Biochemist: The target is an AB hydrolase-1 domain-containing protein from the Microgenomates group.

Target sequence: MKKVAFVIPGFGYSPKREEYQAIGGFFRQKGIKPIYVEVKWKYSIISDNVSEFIKLFNHTKADRKYVLGFSFGAMIAYLSAAQEKVDALILCSLSPYFSEDLPDIKDSWKKYVGKKRLKDFEQISNNKLASKINSETYLLFGTKEGSEVKKRVKGTYNSLKNNKHLISLAGVKHNLTDERYLKEVEKIIDQLC

Starting minibinder: STEEQRIALLAMIAAAEAYHDRYGDSDADIELEELRGLVRMADDSDELRPLFRALIKIIREVI

In silico complex, binder last:
Amino acid sequence: MKKVAFVIPGFGYSPKREEYQAIGGFFRQKGIKPIYVEVKWKYSIISDNVSEFIKLFNHTKADRKYVLGFSFGAMIAYLSAAQEKVDALILCSLSPYFSEDLPDIKDSWKKYVGKKRLKDFEQISNNKLASKINSETYLLFGTKEGSEVKKRVKGTYNSLKNNKHLISLAGVKHNLTDERYLKEVEKIIDQLC
Amino acid sequence: STEEQRIALLAMIAAAEAYHDRYGDSDADIELEELRGLVRMADDSDELRPLFRALIKIIREVI
Repeated sequence: MKKVAFVIPGFGYSPKREEYQAIGGFFRQKGIKPIYVEVKWKYSIISDNVSEFIKLFNHTKADRKYVLGFSFGAMIAYLSAAQEKVDALILCSLSPYFSEDLPDIKDSWKKYVGKKRLKDFEQISNNKLASKINSETYLLFGTKEGSEVKKRVKGTYNSLKNNKHLISLAGVKHNLTDERYLKEVEKIIDQLC
Repeated sequence: STEEQRIALLAMIAAAEAYHDRYGDSDADIELEELRGLVRMADDSDELRPLFRALIKIIREVI
């Protein structure tokens, strides 16, 4: 049985960073081949990122396909799992850039996000897409993360129908390099087989 | 140089995160994460300069 796991980094990051390499190591120890997703961040919108990931996902041959994403990478993972059969979905600190979240973003910040990206975010509903996700889903957040991230993670948990798990990391910030975060991710990965 | 400016801006973002965590509301997390991404993607000083301005605005709004 061939098992692969796609590891999708946060916005602007390479999957070569130590935290993603460590997560790949957790997968490898369980006989799951990690695939470190290189996202072309510059000049792209979320729809481009998802389209490119789905091409990689479908081109990869395996009996089991797991997807893990951190922050913006978790958005790519979520949107992809609404379109493709993902055997387990691990969403680490899911970013709040779905259409339902946009009113909560400060107007002063919206201009730095940019009109093209905002237009694309307006087209993606977390609630509507939740009904299309049948994957076993793990949602993680740190209790010291911002209110928008915590609200988005809990909202996603509530919108998913079944086969869902919500994990609260006491004292942890929006920071995948935190050893407490990585320890919980390892625990989840150990249970996938 | 551009690389020196990038390193300085990333360090300023990290300091803002540490200050915000200790003394303030964490509601700037998504703005700071996005800003880090934009800083890492910038090709030159012309792209970095407005990002310094954006950081200052974030700091002023949460302090």

Structural biologist: All structures and binding effects here are computed, not measured, and may be mistaken.

Biochemist: Could A42S cost the binder some of its grip on the target?

Structural biologist: Yes, the predicted grip loosens. Neither side chain at this loop position touches the target steadily. Binder Glu34 loses contact with target Tyr97, but nothing local explains why.

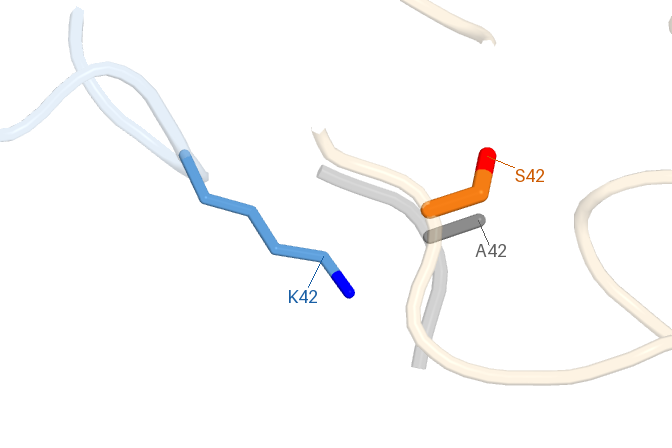
A42S near target Lys42, with the old side chain gray, the new one orange and the target blue. The close-ups each come from a single predicted structure, whose polar contacts are dashed; the text follows the consensus of the predictions, so the two can differ.

Biochemist: Predict the consequence of K57D for target engagement.

Structural biologist: Probably stronger engagement, making this the running best. The helix 3 lysine lies against target Ser108, near the positive Lys111. Aspartate plausibly relieves that repulsion, and it hydrogen-bonds to target Tyr112. Binder Ile30 also gains contact with target Tyr97 and Val149.

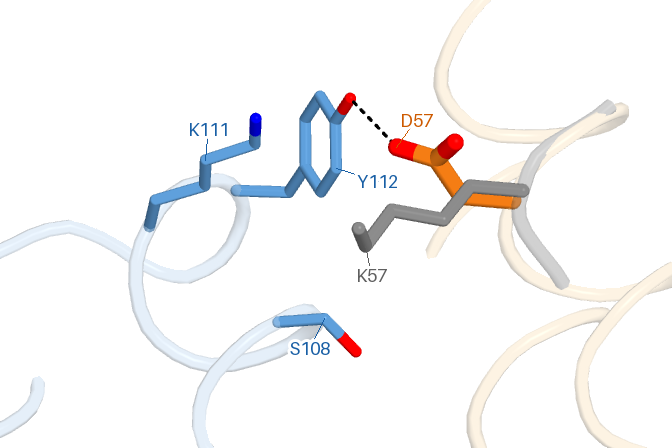
K57D with target Ser108, Lys111 and Tyr112.

Biochemist: With K57D carried forward, how's binding affected by I30F?

Structural biologist: Negatively, in the prediction. In helix 2, Ile30 nestles against target Pro96, Tyr97 and Val149. Phenylalanine keeps these and reaches Ser95, but binder Asp29 loses its hydrogen bond to target Gly146, and binder Glu34 leaves Tyr97. The ring may displace its neighbours, outweighing the new contacts.

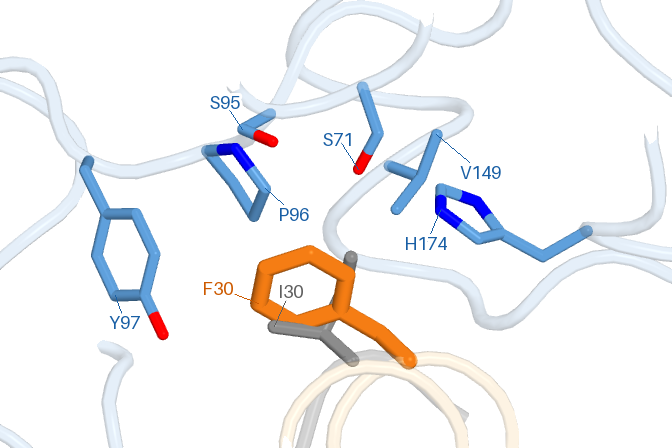
I30F with target Ser95, Pro96, Tyr97 and Val149.

Biochemist: So if I introduce S26E+G37L+R40Y+D43Y, does binding go down?

Structural biologist: Yes, predicted binding drops sharply, and the mutant cannot be placed reliably. In the running best, binder Ser26 hydrogen-bonds to target Glu145 and Gly146, and binder Asp43 pairs with target Lys42. Losing that salt bridge could hurt, as could leucine where helix 2's Gly37 grazes target Phe11 and Gly12, but no cause is isolated.

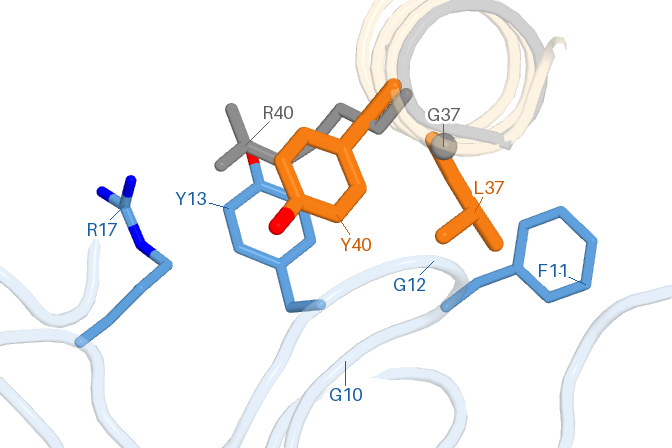
G37L+R40Y laid onto the earlier pose, with target Phe11, Gly12, Tyr13 and Arg17.

Biochemist: Could R40E cost the binder some grip?

Structural biologist: Yes, the modelled grip loosens. Arg40 in helix 2 sits near target Arg17, so reversing its charge looks attractive. Yet glutamate forms no salt bridge and only brushes target Gly12. The contacts leave the decline unexplained.

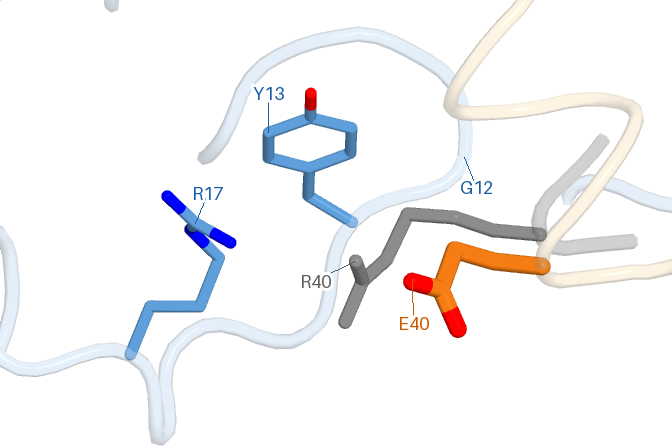
R40E with target Gly12, Tyr13 and Arg17.

Biochemist: Predict the consequence of I30D+R36I+A54Y+I58K for engagement.

Structural biologist: Probably much weaker engagement, with no dependable bound structure. Charges replace binder Ile30, against target Pro96, Tyr97 and Val149, and binder Ile58, against target Trp109. Burying charge is usually costly, though the changes at 36 and 54, beside target Tyr13 and Tyr112 respectively, may contribute.

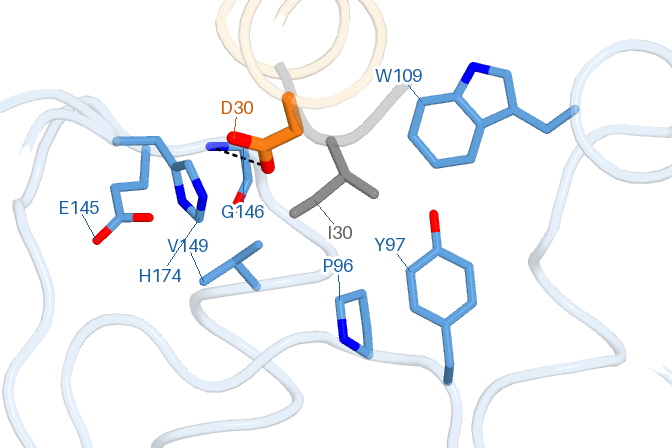
I30D with target Pro96, Tyr97 and Val149.

Biochemist: How's binding affected by D25N+E31Y+E34V+R40N?

Structural biologist: Positively, by prediction, and this mutant becomes the running best. In helix 2, Glu31 touches target Trp109 but sits near the likewise negative Glu148. Tyrosine keeps Trp109, adds target Ile105 and Lys106, and hydrogen-bonds to Glu148 and the Lys106 backbone. Binder Val34 gives up glutamate's salt bridge to target Arg117 and sits among Phe11, Tyr97 and Tyr112, an aromatic patch that should suit it. Neither asparagine makes steady contact, so 31 and 34 look likelier to matter, though the four mutations arrive together.

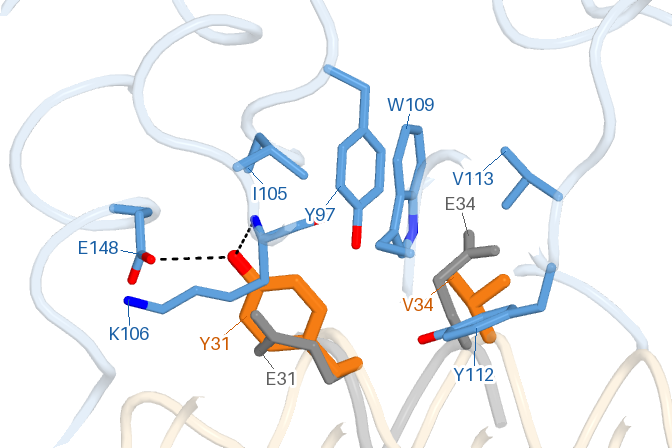
E31Y+E34V with target Tyr97, Ile105, Lys106, Trp109, Tyr112 and Glu148.

Biochemist: So if I add D29N+R36E+E47R+I58L to that, does binding go down?

Structural biologist: Yes, it is expected to drop steeply, and no trustworthy pose emerges. The mutations remove the acids pairing binder Asp29 with target Lys173 and binder Glu47 with target Lys42, which arginine might instead repel. Binder Arg36's hydrogen bond to target Tyr13 is also at risk, so the blame is uncertain.

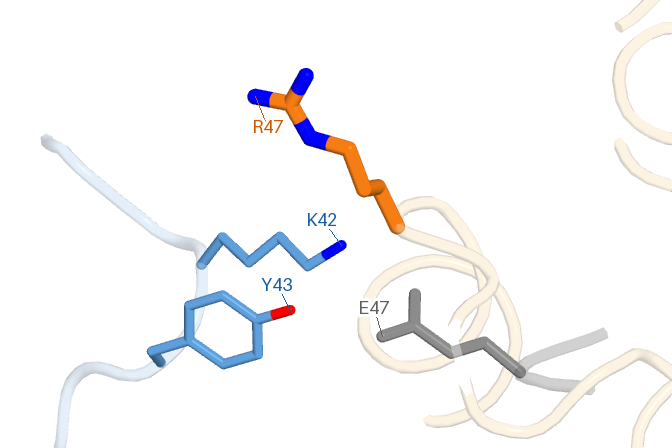
E47R laid onto the earlier pose, with target Lys42 and Tyr43.

Biochemist: Could D21Q+L35W+M41N+I58L cost some grip?

Structural biologist: Yes, the computed grip loosens. Helix 1's Asp21 loses its salt bridge to target Lys173. Helix 2's Met41 spans target Phe11, Trp41 and Lys42, whereas asparagine only hydrogen-bonds to the Gly12 backbone. Binder Leu58 loses hold of target Tyr112. Together these losses apparently outweigh binder Trp35 reaching target Trp109.

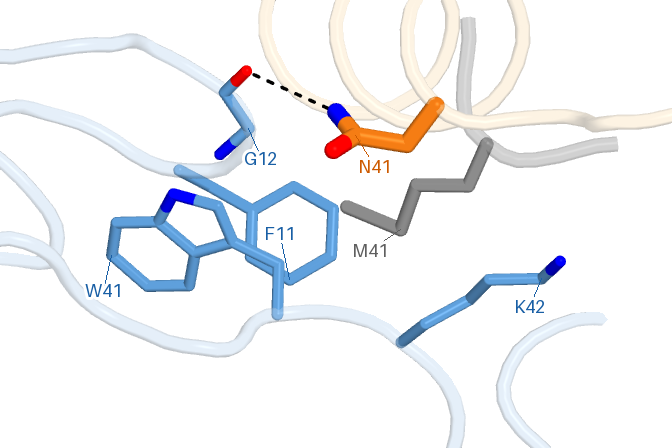
M41N with target Phe11, Gly12, Trp41 and Lys42.

Biochemist: Predict the consequence of S26T for engagement.

Structural biologist: Probably no real change, so the running best keeps serine. Both loop residues hydrogen-bond to the backbone of target Lys144, and threonine trades a bond to target Lys173 for one to Gly146. Either small hydroxyl side chain seems adequate.

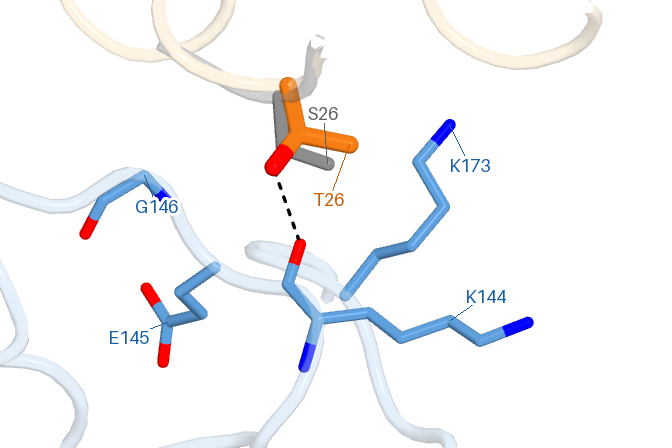
S26T with target Lys144, Glu145, Gly146 and Lys173.

Biochemist: How's binding affected by I30F, now that Tyr31 and Val34 are in the binder?

Structural biologist: Negatively again, the prediction says. The ring reaches target Phe72 and Ser95 but gives up His174 and the hydrogen bond to Tyr97. Next door, binder Tyr31 loses its contact with target Ile105 and its bonds to Lys106 and Tyr112. In both settings, extra bulk seems to disturb the neighbours.

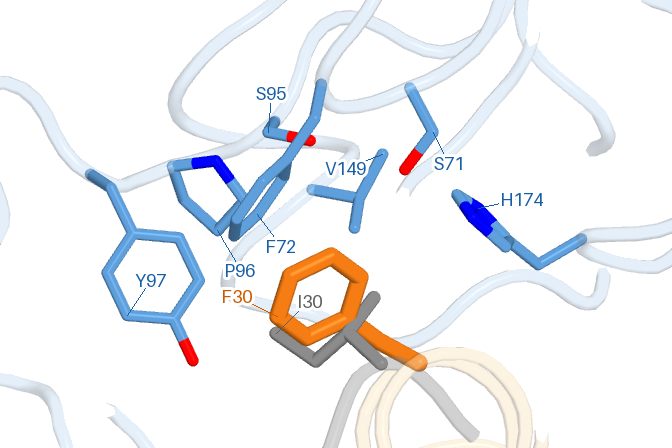
I30F with target Phe72, Ser95, Tyr97 and His174.

Biochemist: So if I introduce D27E+L38Q+L51S+A54P, does binding go down?

Structural biologist: Yes, predicted binding falls a long way, although the mutated positions largely keep their contacts. Binder Gln38 puts a polar group against target Phe11 and Tyr112, while Pro54 and Ser51 may destabilize helix 3. The contacts alone don't explain so large a fall.

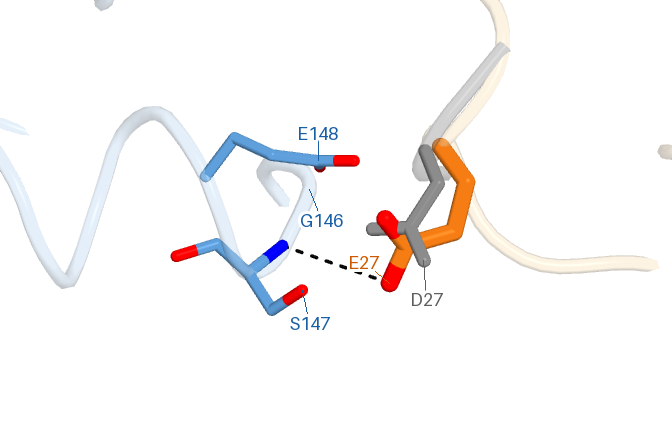
D27E with target Gly146, Ser147 and Glu148.

Biochemist: Could R53Q cost the binder some grip?

Structural biologist: Yes, a looser grip is predicted, though neither residue at this helix 3 position contacts the target steadily. Contacts shift elsewhere, with binder Tyr31 losing its bond to target Glu148, but the cause is unclear.

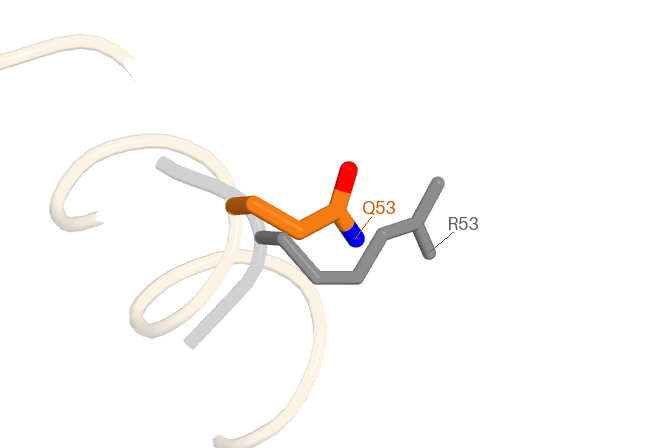
R53Q, with no target residue near enough to draw.

Biochemist: Predict the consequence of E33D+E47D+E61T+V62A for engagement.

Structural biologist: Probably weaker engagement. Every side chain gets shorter. In helix 2, Asp33 keeps glutamate's hydrogen bond to target Ser71 but not the one to His174. In helix 3, Asp47 no longer reaches target Lys42 or Tyr43, binder Thr61 loses the bonds to target Ser108, and binder Ala62 leaves target Lys106. Reach seems important, though I can't apportion the loss.

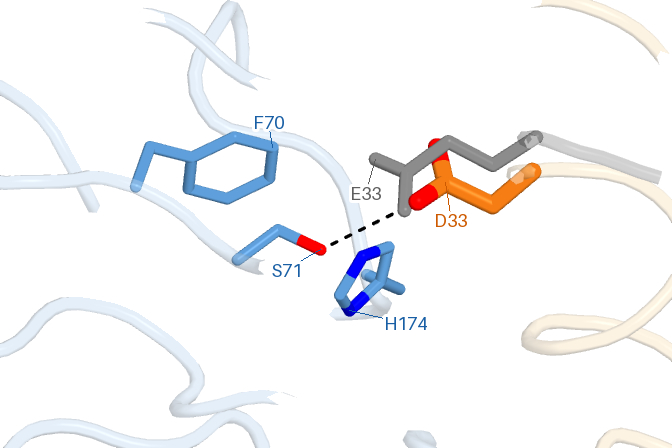
E33D with target Phe70, Ser71 and His174.

Biochemist: How's binding affected by D27N+E33H+D57S+E61R?

Structural biologist: Very negatively, as modelled, with no reliable placement on the target. In the running best, binder Asp27 bonds to the backbone of target Ser147, binder Glu33 to target Ser71 and His174, and binder Asp57 and Glu61 meet target Ser108. Replacing all these acids may undo those contacts, and arginine could repel target Lys106.

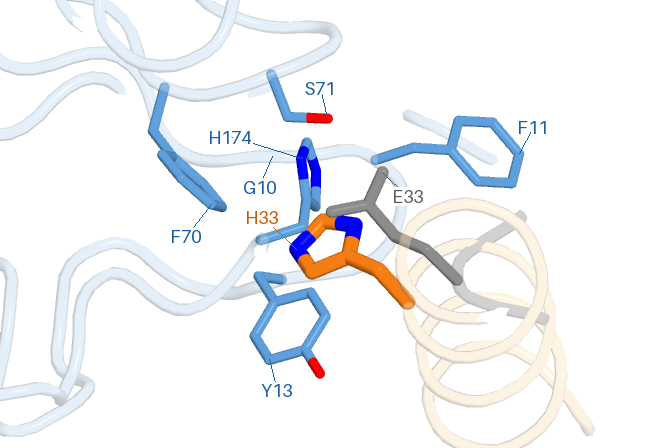
E33H with target Phe11, Tyr13, Ser71 and His174.

Biochemist: So if I introduce Y31T, does binding go down?

Structural biologist: Yes, it is predicted to drop. Threonine touches only target Ser108, giving up tyrosine's contacts with Ile105, Lys106 and Trp109 and its bond to Glu148. This single mutation supports a contribution from the tyrosine itself.

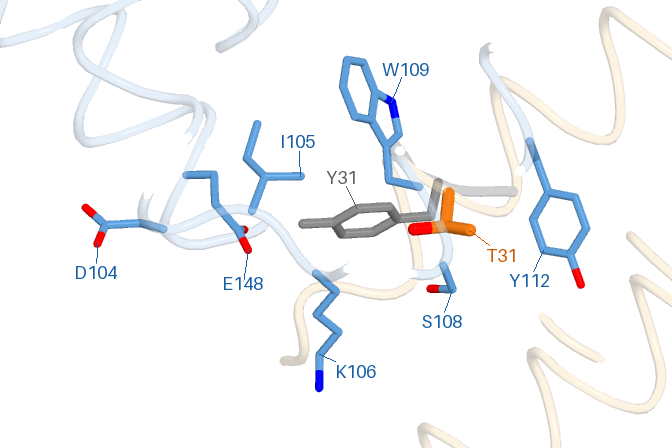
Y31T with target Ile105, Lys106, Ser108, Trp109 and Glu148.

Biochemist: Could D27N+A42V+D43H+E47L cost some grip?

Structural biologist: Yes, the predicted grip loosens greatly, leaving the bound arrangement uncertain. Binder Asp43, in a loop, and Glu47, in helix 3, both form salt bridges with target Lys42, and this mutant removes both acids. That is a plausible cause, though changing binder Asp27 beside target Ser147 may also count.

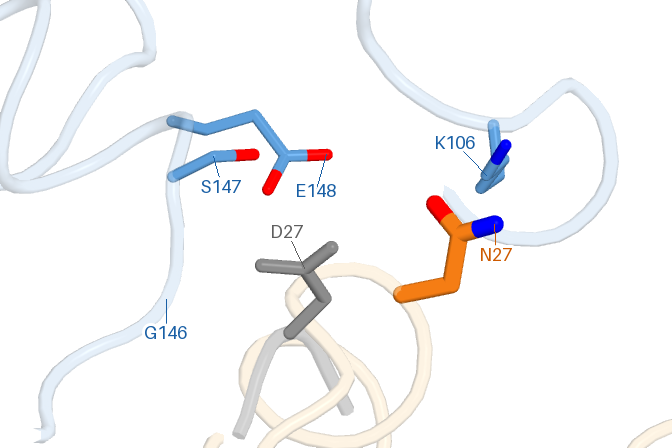
D27N laid onto the earlier pose, with target Gly146, Ser147 and Glu148.

Biochemist: Which design comes out best overall?

Structural biologist: The one carrying D25N+E31Y+E34V+R40N+K57D. It is predicted to bind far better than the start, and its interface is modelled with confidence.

Final sequence: STEEQRIALLAMIAAAEAYHDRYGNSDADIYLEVLRGLVNMADDSDELRPLFRALIDIIREVI

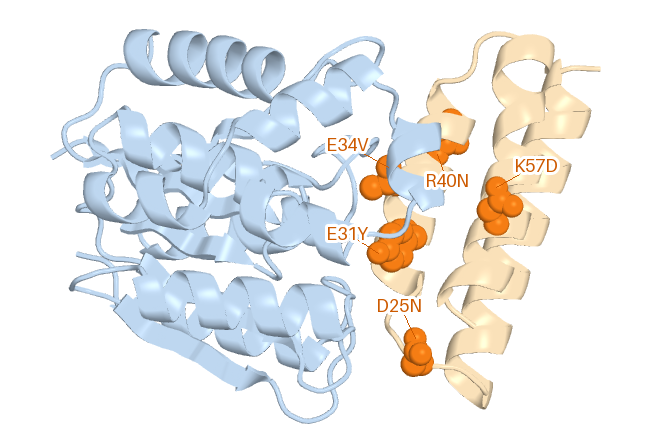
The final complex, with the target pale blue, the binder pale orange and the changed side chains as orange spheres.

Biochemist: What does this target want from a binder?

Structural biologist: The predictions favor a largely nonpolar face on helix 2. That means isoleucine at 30 against target Pro96, Tyr97 and Val149, and tyrosine at 31 against target Ile105, Lys106 and Trp109. Binder Val34, Leu35, Leu38 and Met41 cover the aromatic surface around target Phe11 and Tyr112, while binder Glu33 has the length to bond to both target Ser71 and His174.

Around that face, they favor acids near the target's lysines: binder Asp21 and Asp29 for Lys173, binder Asp43 and Glu47 for Lys42, and aspartate at 57 in place of a lysine near Lys111. Glutamate at 61 suits target Ser108, and position 26 accepts serine or threonine.

They disfavor phenylalanine at 30, threonine at 31 and glutamate at 40, and even A42S and R53Q, which make no steady contact. With less certainty, because the mutations come in groups, they also argue against putting charged or polar residues on the nonpolar contacts, shortening or removing the paired acids, and placing proline in helix 3.